Nanobody variants against an Enterobacterales adhesin

The target is an adhesin from Enterobacterales: MAEGRDNRLPIPETTVAGNGLKIESNSKHTPGAQGFRPNAGIEPRDSLSIFEGSVSIDSDKHRYAKDSNGHIHRFSPNNTGVYHWSGSTGDSKNKLELTGKVKSRLQKQEGWKIK

The starting nanobody, numbered sequentially, is: EVQLVESGGGVVQPGRSLRLSCAASGFTIRGNVMHWVRQAPGKGLEWIGNIFPFGGTKYNPSLKSLVTISRDDSTNTLYLQMNSLRAEDTAIYYCARYGGGGSYRGRGMASWGKGTLVTVSS

This is the structural model for those sequences.
């Protein structure tokens, strides 16, 4: 039997965001959702809003956004091009570690300060 | 560094068509929502329309029949085609990239070109 939509998720079903890209939540990142994994990192409730401001960099499949606290969020595509939140540098359970190459490219392209 | 440079402006007679270009560097235009915006003398900014990464477009309803936005991914260039130009289309035309910097509540243009002047005059 197929599972129904889980409204506990920040993005409970595949959604076309304001940037025209498709996104949905992976339930492993939401406390109380089916399949939640406590150490996988917590997707923020405003994940869709954050995604809408995300940018791409050359030769990298991920998209990145900086939030108002200066933390960097990563969004990763699946095989059909639908994105999901895949970590942030501010996550207490599973801190996203950006490579020096990614940091340098984001700093050059966007002017972001990334620690 | 992100840079946007508009070109193709100038003096044009009413009723003619004009295509503006926006050359982008420092980022890949295909991966971003790109906008055209204009400002007539003594007026505020007026949104013209946008193009999405997948190629779809959205337009200001008042301008929809008169403009077409496109891009050439191989040259990293955004275009604005304007038809049936009228004196009221005299403005500085800007291209802009939608939202950098990651604010989840704000949506606006993160990068702007310097603009290109279009004057529609007999």

All structures and binding effects here are computed rather than measured.

With G26T, in the binder's CDR1, predicted binding goes down. The glycine only grazes target Q109, and the threonine variant cannot be placed reliably on the target. A branched side chain may suit this loop poorly. The starting design remains the baseline.

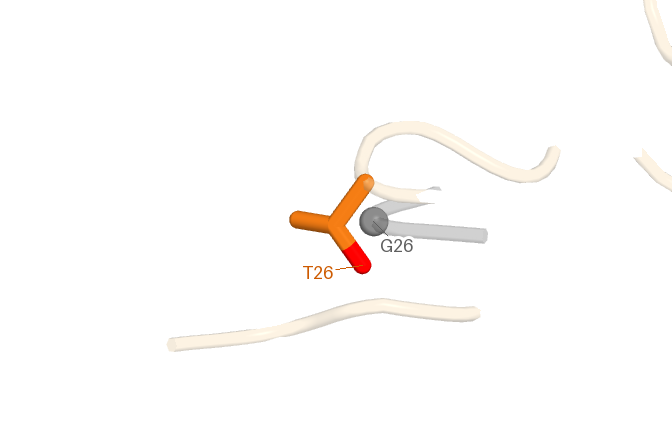
G26T, with the old side chain gray and the new one orange; target residues, blue in close-ups, are too distant to appear here. Dashes in these pictures mark polar contacts in a single prediction; the text counts only contacts that most of the models share.

Once G31Y and G56L are introduced, the binder is predicted to be neither tighter nor weaker. Binder position 31 hydrogen-bonds to target R63 through its backbone, which tyrosine can do as well as glycine. Position 56, in CDR2, makes no lasting contact either way.

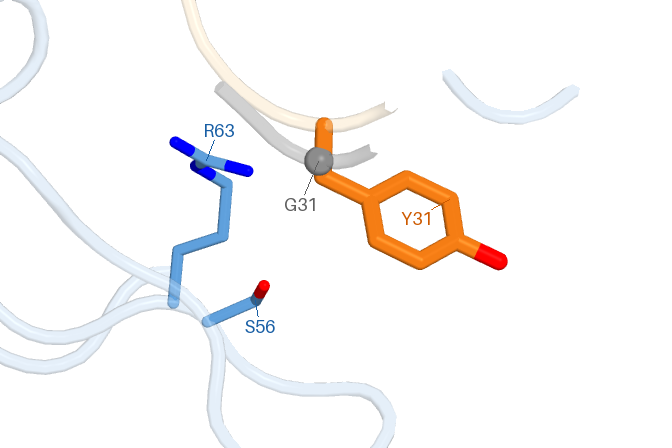
G31Y beside target S56 and R63.

The CDR2 pair F52Y and G56A is modelled as a probably neutral change. Tyrosine lies against target N19 and G20 just as phenylalanine does, so the hydroxyl seems to add little, and the alanine finds no steady partner.

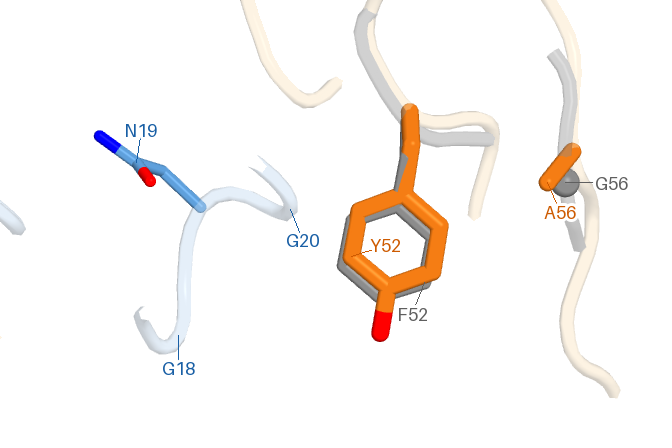
F52Y and G56A with target G18, N19 and G20.

The predicted binding call for G26Y with R97G is a large loss. In the baseline, R97 of CDR3 forms a salt bridge with target E110. Glycine cannot supply that charge, and the variant has no dependable pose. The missing bridge is a plausible cause, but crowding at binder position 26 could also contribute.

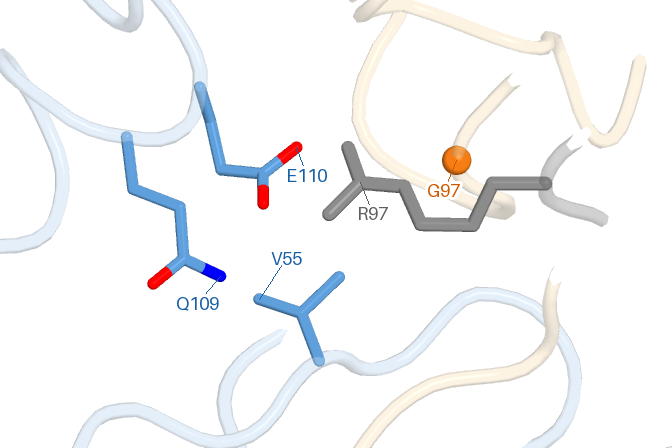
R97G with target V55, Q109 and E110.

Carrying N32F, the binder forms a far stronger predicted interaction than the baseline. The CDR1 asparagine merely brushes target S56, whereas phenylalanine packs against target V55. Covering that hydrophobic valine with a nonpolar ring likely explains the gain, even though binder F52 loses contact with target N19. This variant becomes the baseline.

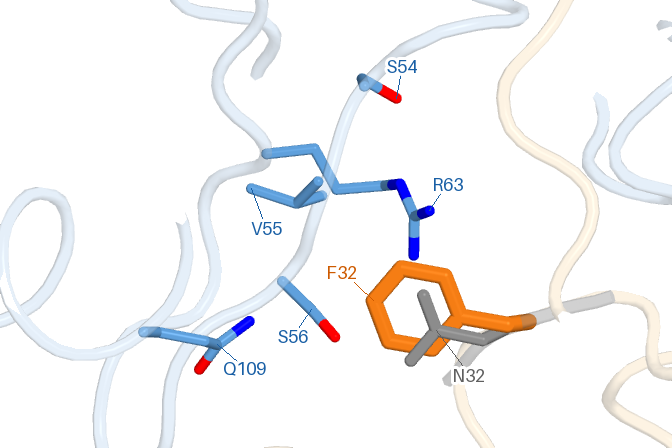
N32F among target S54, V55, S56, R63 and Q109.

With F32Y and F52Y, computed binding drops. Binder Y32 still meets target V55 and adds hydrogen bonds to target Q109 and the S56 backbone, while binder Y52 stays on target G20. The contacts don't explain the loss, though a buried hydroxyl can cost more in shed water than its new bonds repay.

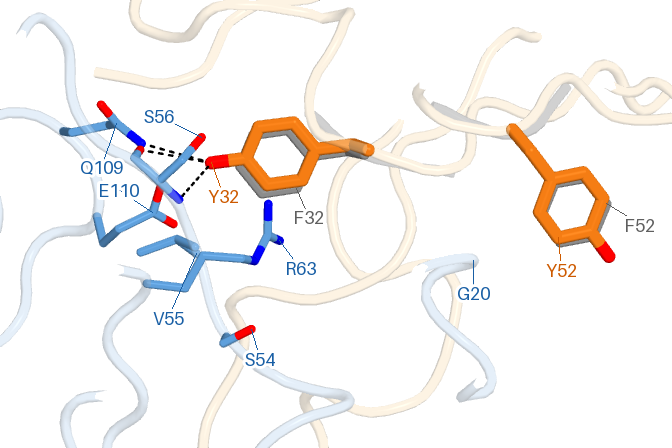
F32Y and F52Y with target G20, V55, S56 and Q109.

Once Y98F and G101P enter CDR3, the nanobody becomes a weaker binder in the prediction. Binder Y98 rests against target G18, N19 and E52, and phenylalanine holds none of these contacts. The proline just reaches target S49, and binder F52 regains target N19. The lost tyrosine contacts may matter, but neither change is tested alone.

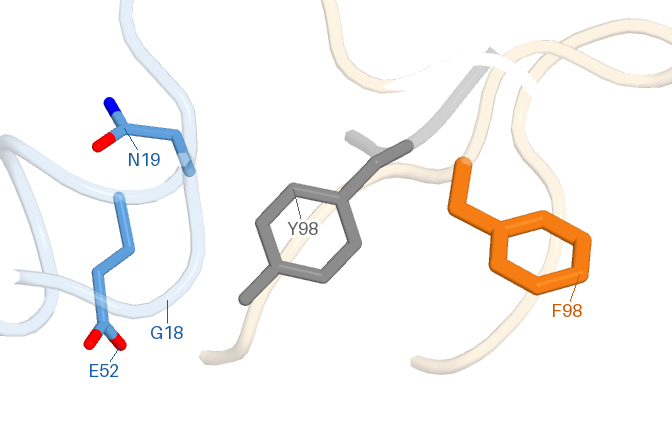
Y98F with target G18, N19 and E52.

F32D is modelled as probably a much worse binder. Aspartate gives up the packing on target V55 for a salt bridge with target R63, and binder Y98 slips off target E52. A charge pair is apparently a poor substitute for hydrophobic contact here.

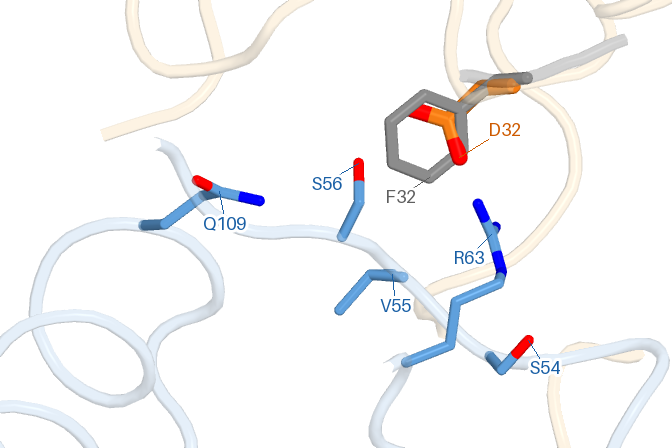
F32D near target V55 and R63.

For F32N with P53Y, the computed call is a large loss. The variant removes both the ring on target V55 and the CDR2 proline on target L21, and no reliable pose emerges. Undoing N32F could be enough to explain this, so the tyrosine's own effect is unclear.

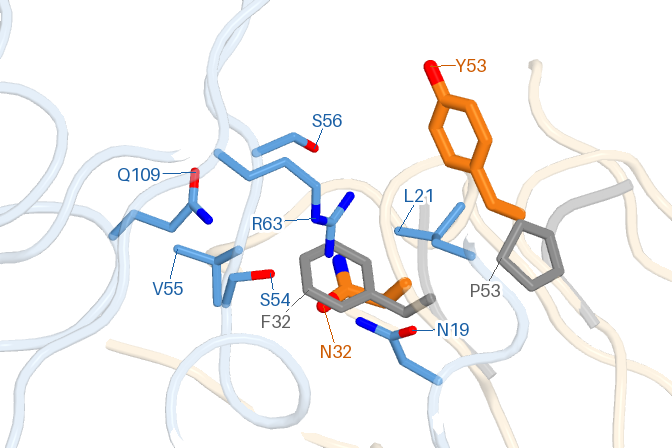
P53Y and F32N with target N19, L21 and V55.

Carrying F32L and Y98H, the binder is expected to interact far more weakly than the baseline. Leucine is hydrophobic but lacks the broad ring that covers target V55, and histidine is smaller than the tyrosine spanning target G18, N19 and E52. Either might loosen the fit, but the pose is too uncertain to tell.

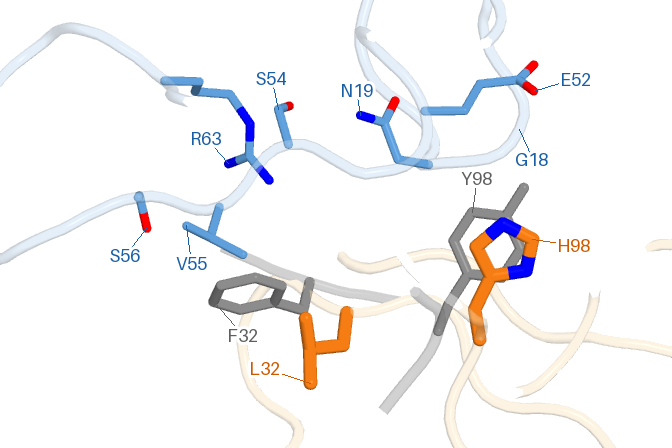
Y98H and F32L with target G18, N19, E52 and V55.

With P53M and Y98N, predicted binding stays put. Asparagine keeps only a glancing contact with target E52, while methionine holds target L21 and also reaches N19. Binder F32 picks up target S56, and binder F52 picks up target N19. These additions may offset the missing tyrosine.

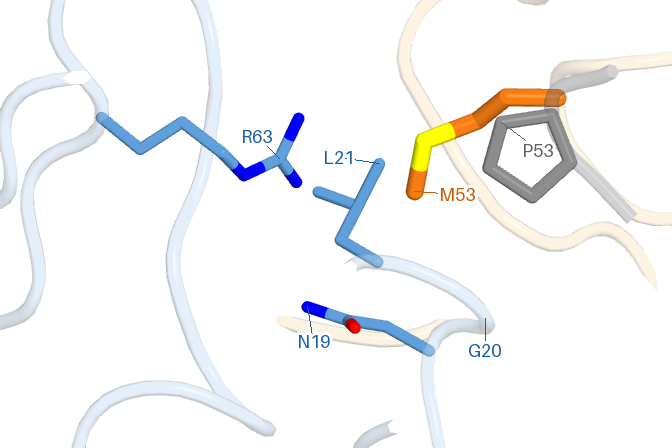
P53M with target N19, G20, L21 and R63.

Once F32N and P53F are introduced, the modelled binder becomes much weaker. It again loses the ring on target V55 and the proline on target L21, and has no trustworthy pose. An aromatic at binder position 53 does not appear to make up for losing the one at 32.

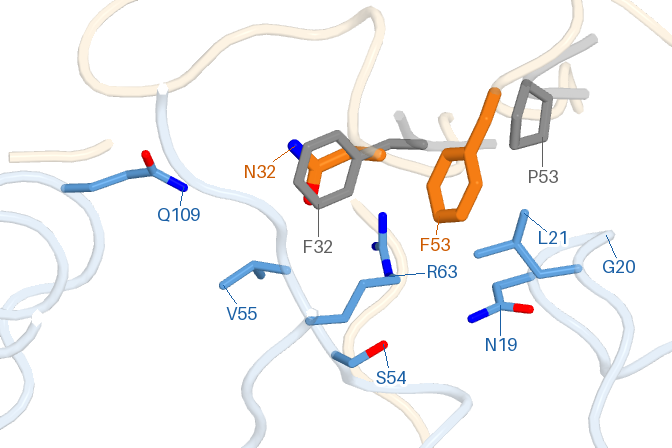
P53F and F32N with target G20, L21 and V55.

G26A with G101P comes out of the prediction as probably neutral. Alanine grazes target Q109 as glycine does, suggesting room for a very small side chain. Proline meets target E52 where glycine had no steady contact, with no net benefit. The baseline still carries only N32F.

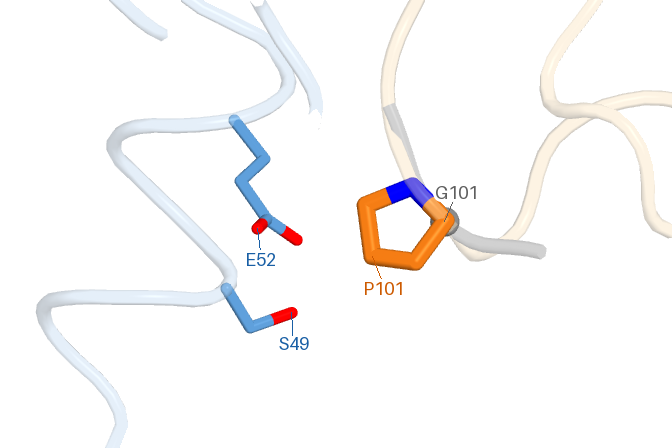
G101P with target S49 and E52.

The predicted call for R30S with V33N, both in CDR1, is a gain. Binder position 30 has no lasting contact before or after. At 33, asparagine keeps valine's packing on target N19 and adds a hydrogen bond to the target G18 backbone. An amide suits exposed backbone, making this a plausible reason, although R30S may contribute. Both changes join the baseline.

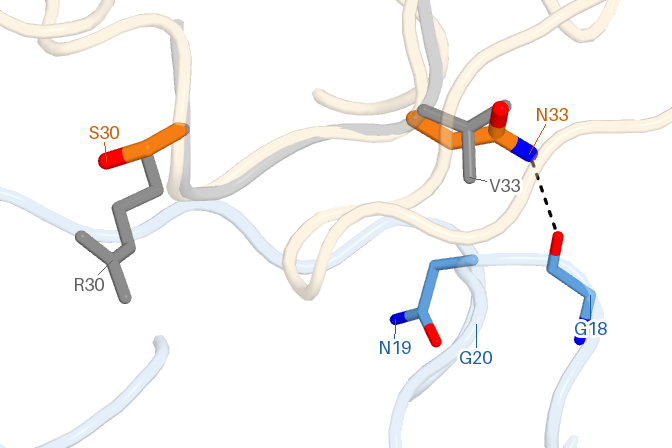
V33N and R30S with target G18, N19 and G20.

Carrying F27T and F52N, the binder forms a weaker computed interaction than the baseline. Binder F27 leans on target Q109 and binder F52 on target G20, and their smaller, polar replacements hardly reach these partners. Lost ring packing probably accounts for the drop, in unknown shares.

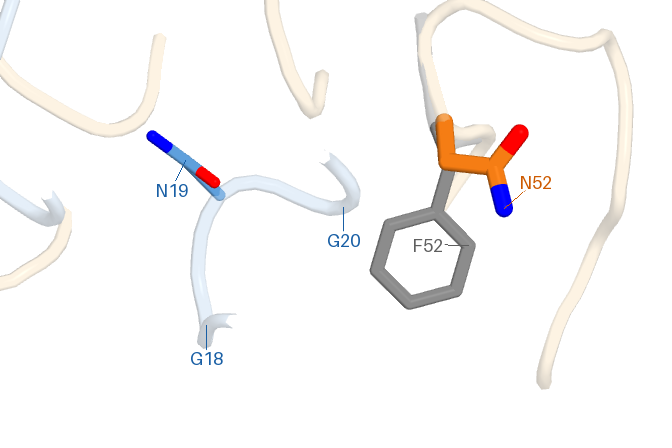
F52N with target G18, N19 and G20.

With S103R and M109L in CDR3, predicted binding goes up. Neither position contacts the target steadily, before or after. Elsewhere, binder Y98 gains a hydrogen bond to target E52, while binder G100 loses its backbone hydrogen bond with target G53. This suggests an indirect effect on how the loop sits. Both changes are carried forward.

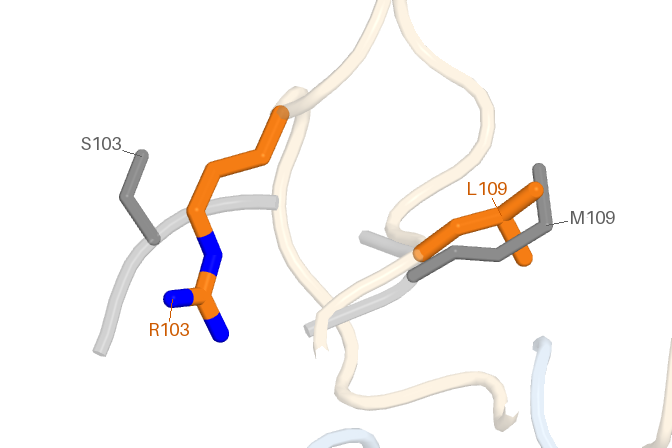
S103R and M109L, with the old binder laid onto the new pose and no target residue close enough to draw.

Once N33Y and G99Q are introduced, the binder is predicted to become far weaker. Tyrosine replaces the amide that bonds to target G18, and glutamine adds bulk where a CDR3 glycine skims target E52 and G53. Crowding is possible at either site, but there is no reliable pose to confirm it.

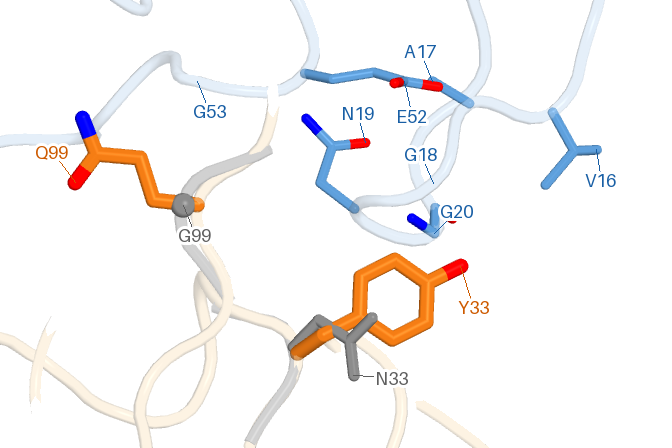
N33Y and G99Q laid onto the earlier design's pose, with target G18, N19, E52 and G53.

The best design overall carries R30S, N32F, V33N, S103R and M109L. It has a confidently modelled interface and is predicted to bind far better than the start: EVQLVESGGGVVQPGRSLRLSCAASGFTISGFNMHWVRQAPGKGLEWIGNIFPFGGTKYNPSLKSLVTISRDDSTNTLYLQMNSLRAEDTAIYYCARYGGGGRYRGRGLASWGKGTLVTVSS

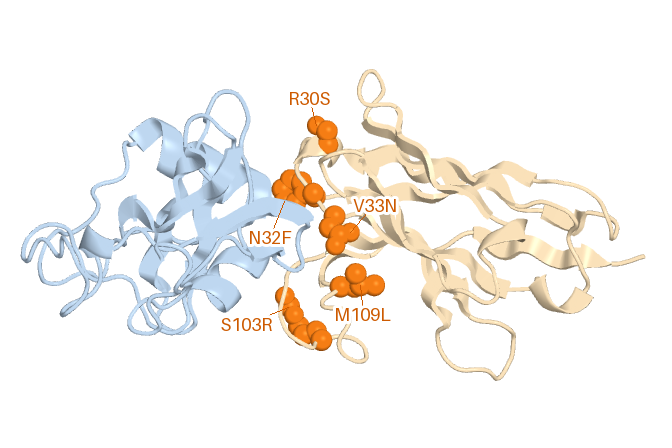
The final complex, with the target pale blue, the binder pale orange and side chains that differ from the start as orange spheres.

For this target, the predictions most clearly favor phenylalanine at binder position 32, against target V55. Next door, they favor asparagine at 33 for the target G18 backbone, though it arrives together with S30. They also favor keeping rings at binder positions 27 and 52, on target Q109 and G20, and including the indirectly acting binder pair R103 and L109.

The rest of the modelled interface has binder P53 and F54 on target L21, binder R97 paired with target E110, and binder Y98 across target G18, N19 and E52. That tyrosine looks worth keeping, although asparagine is tolerated alongside P53M. Hydrogen bonds link binder E1, V2, T28 and G31 to target K108, Q109, D58 and R63, respectively.

The predictions argue against aspartate or asparagine at binder position 32 and threonine at 26. Less certainly, because the changes come in pairs, they also disfavor tyrosine or leucine at 32, removing the charge at 97, and adding bulk at 33 and 99.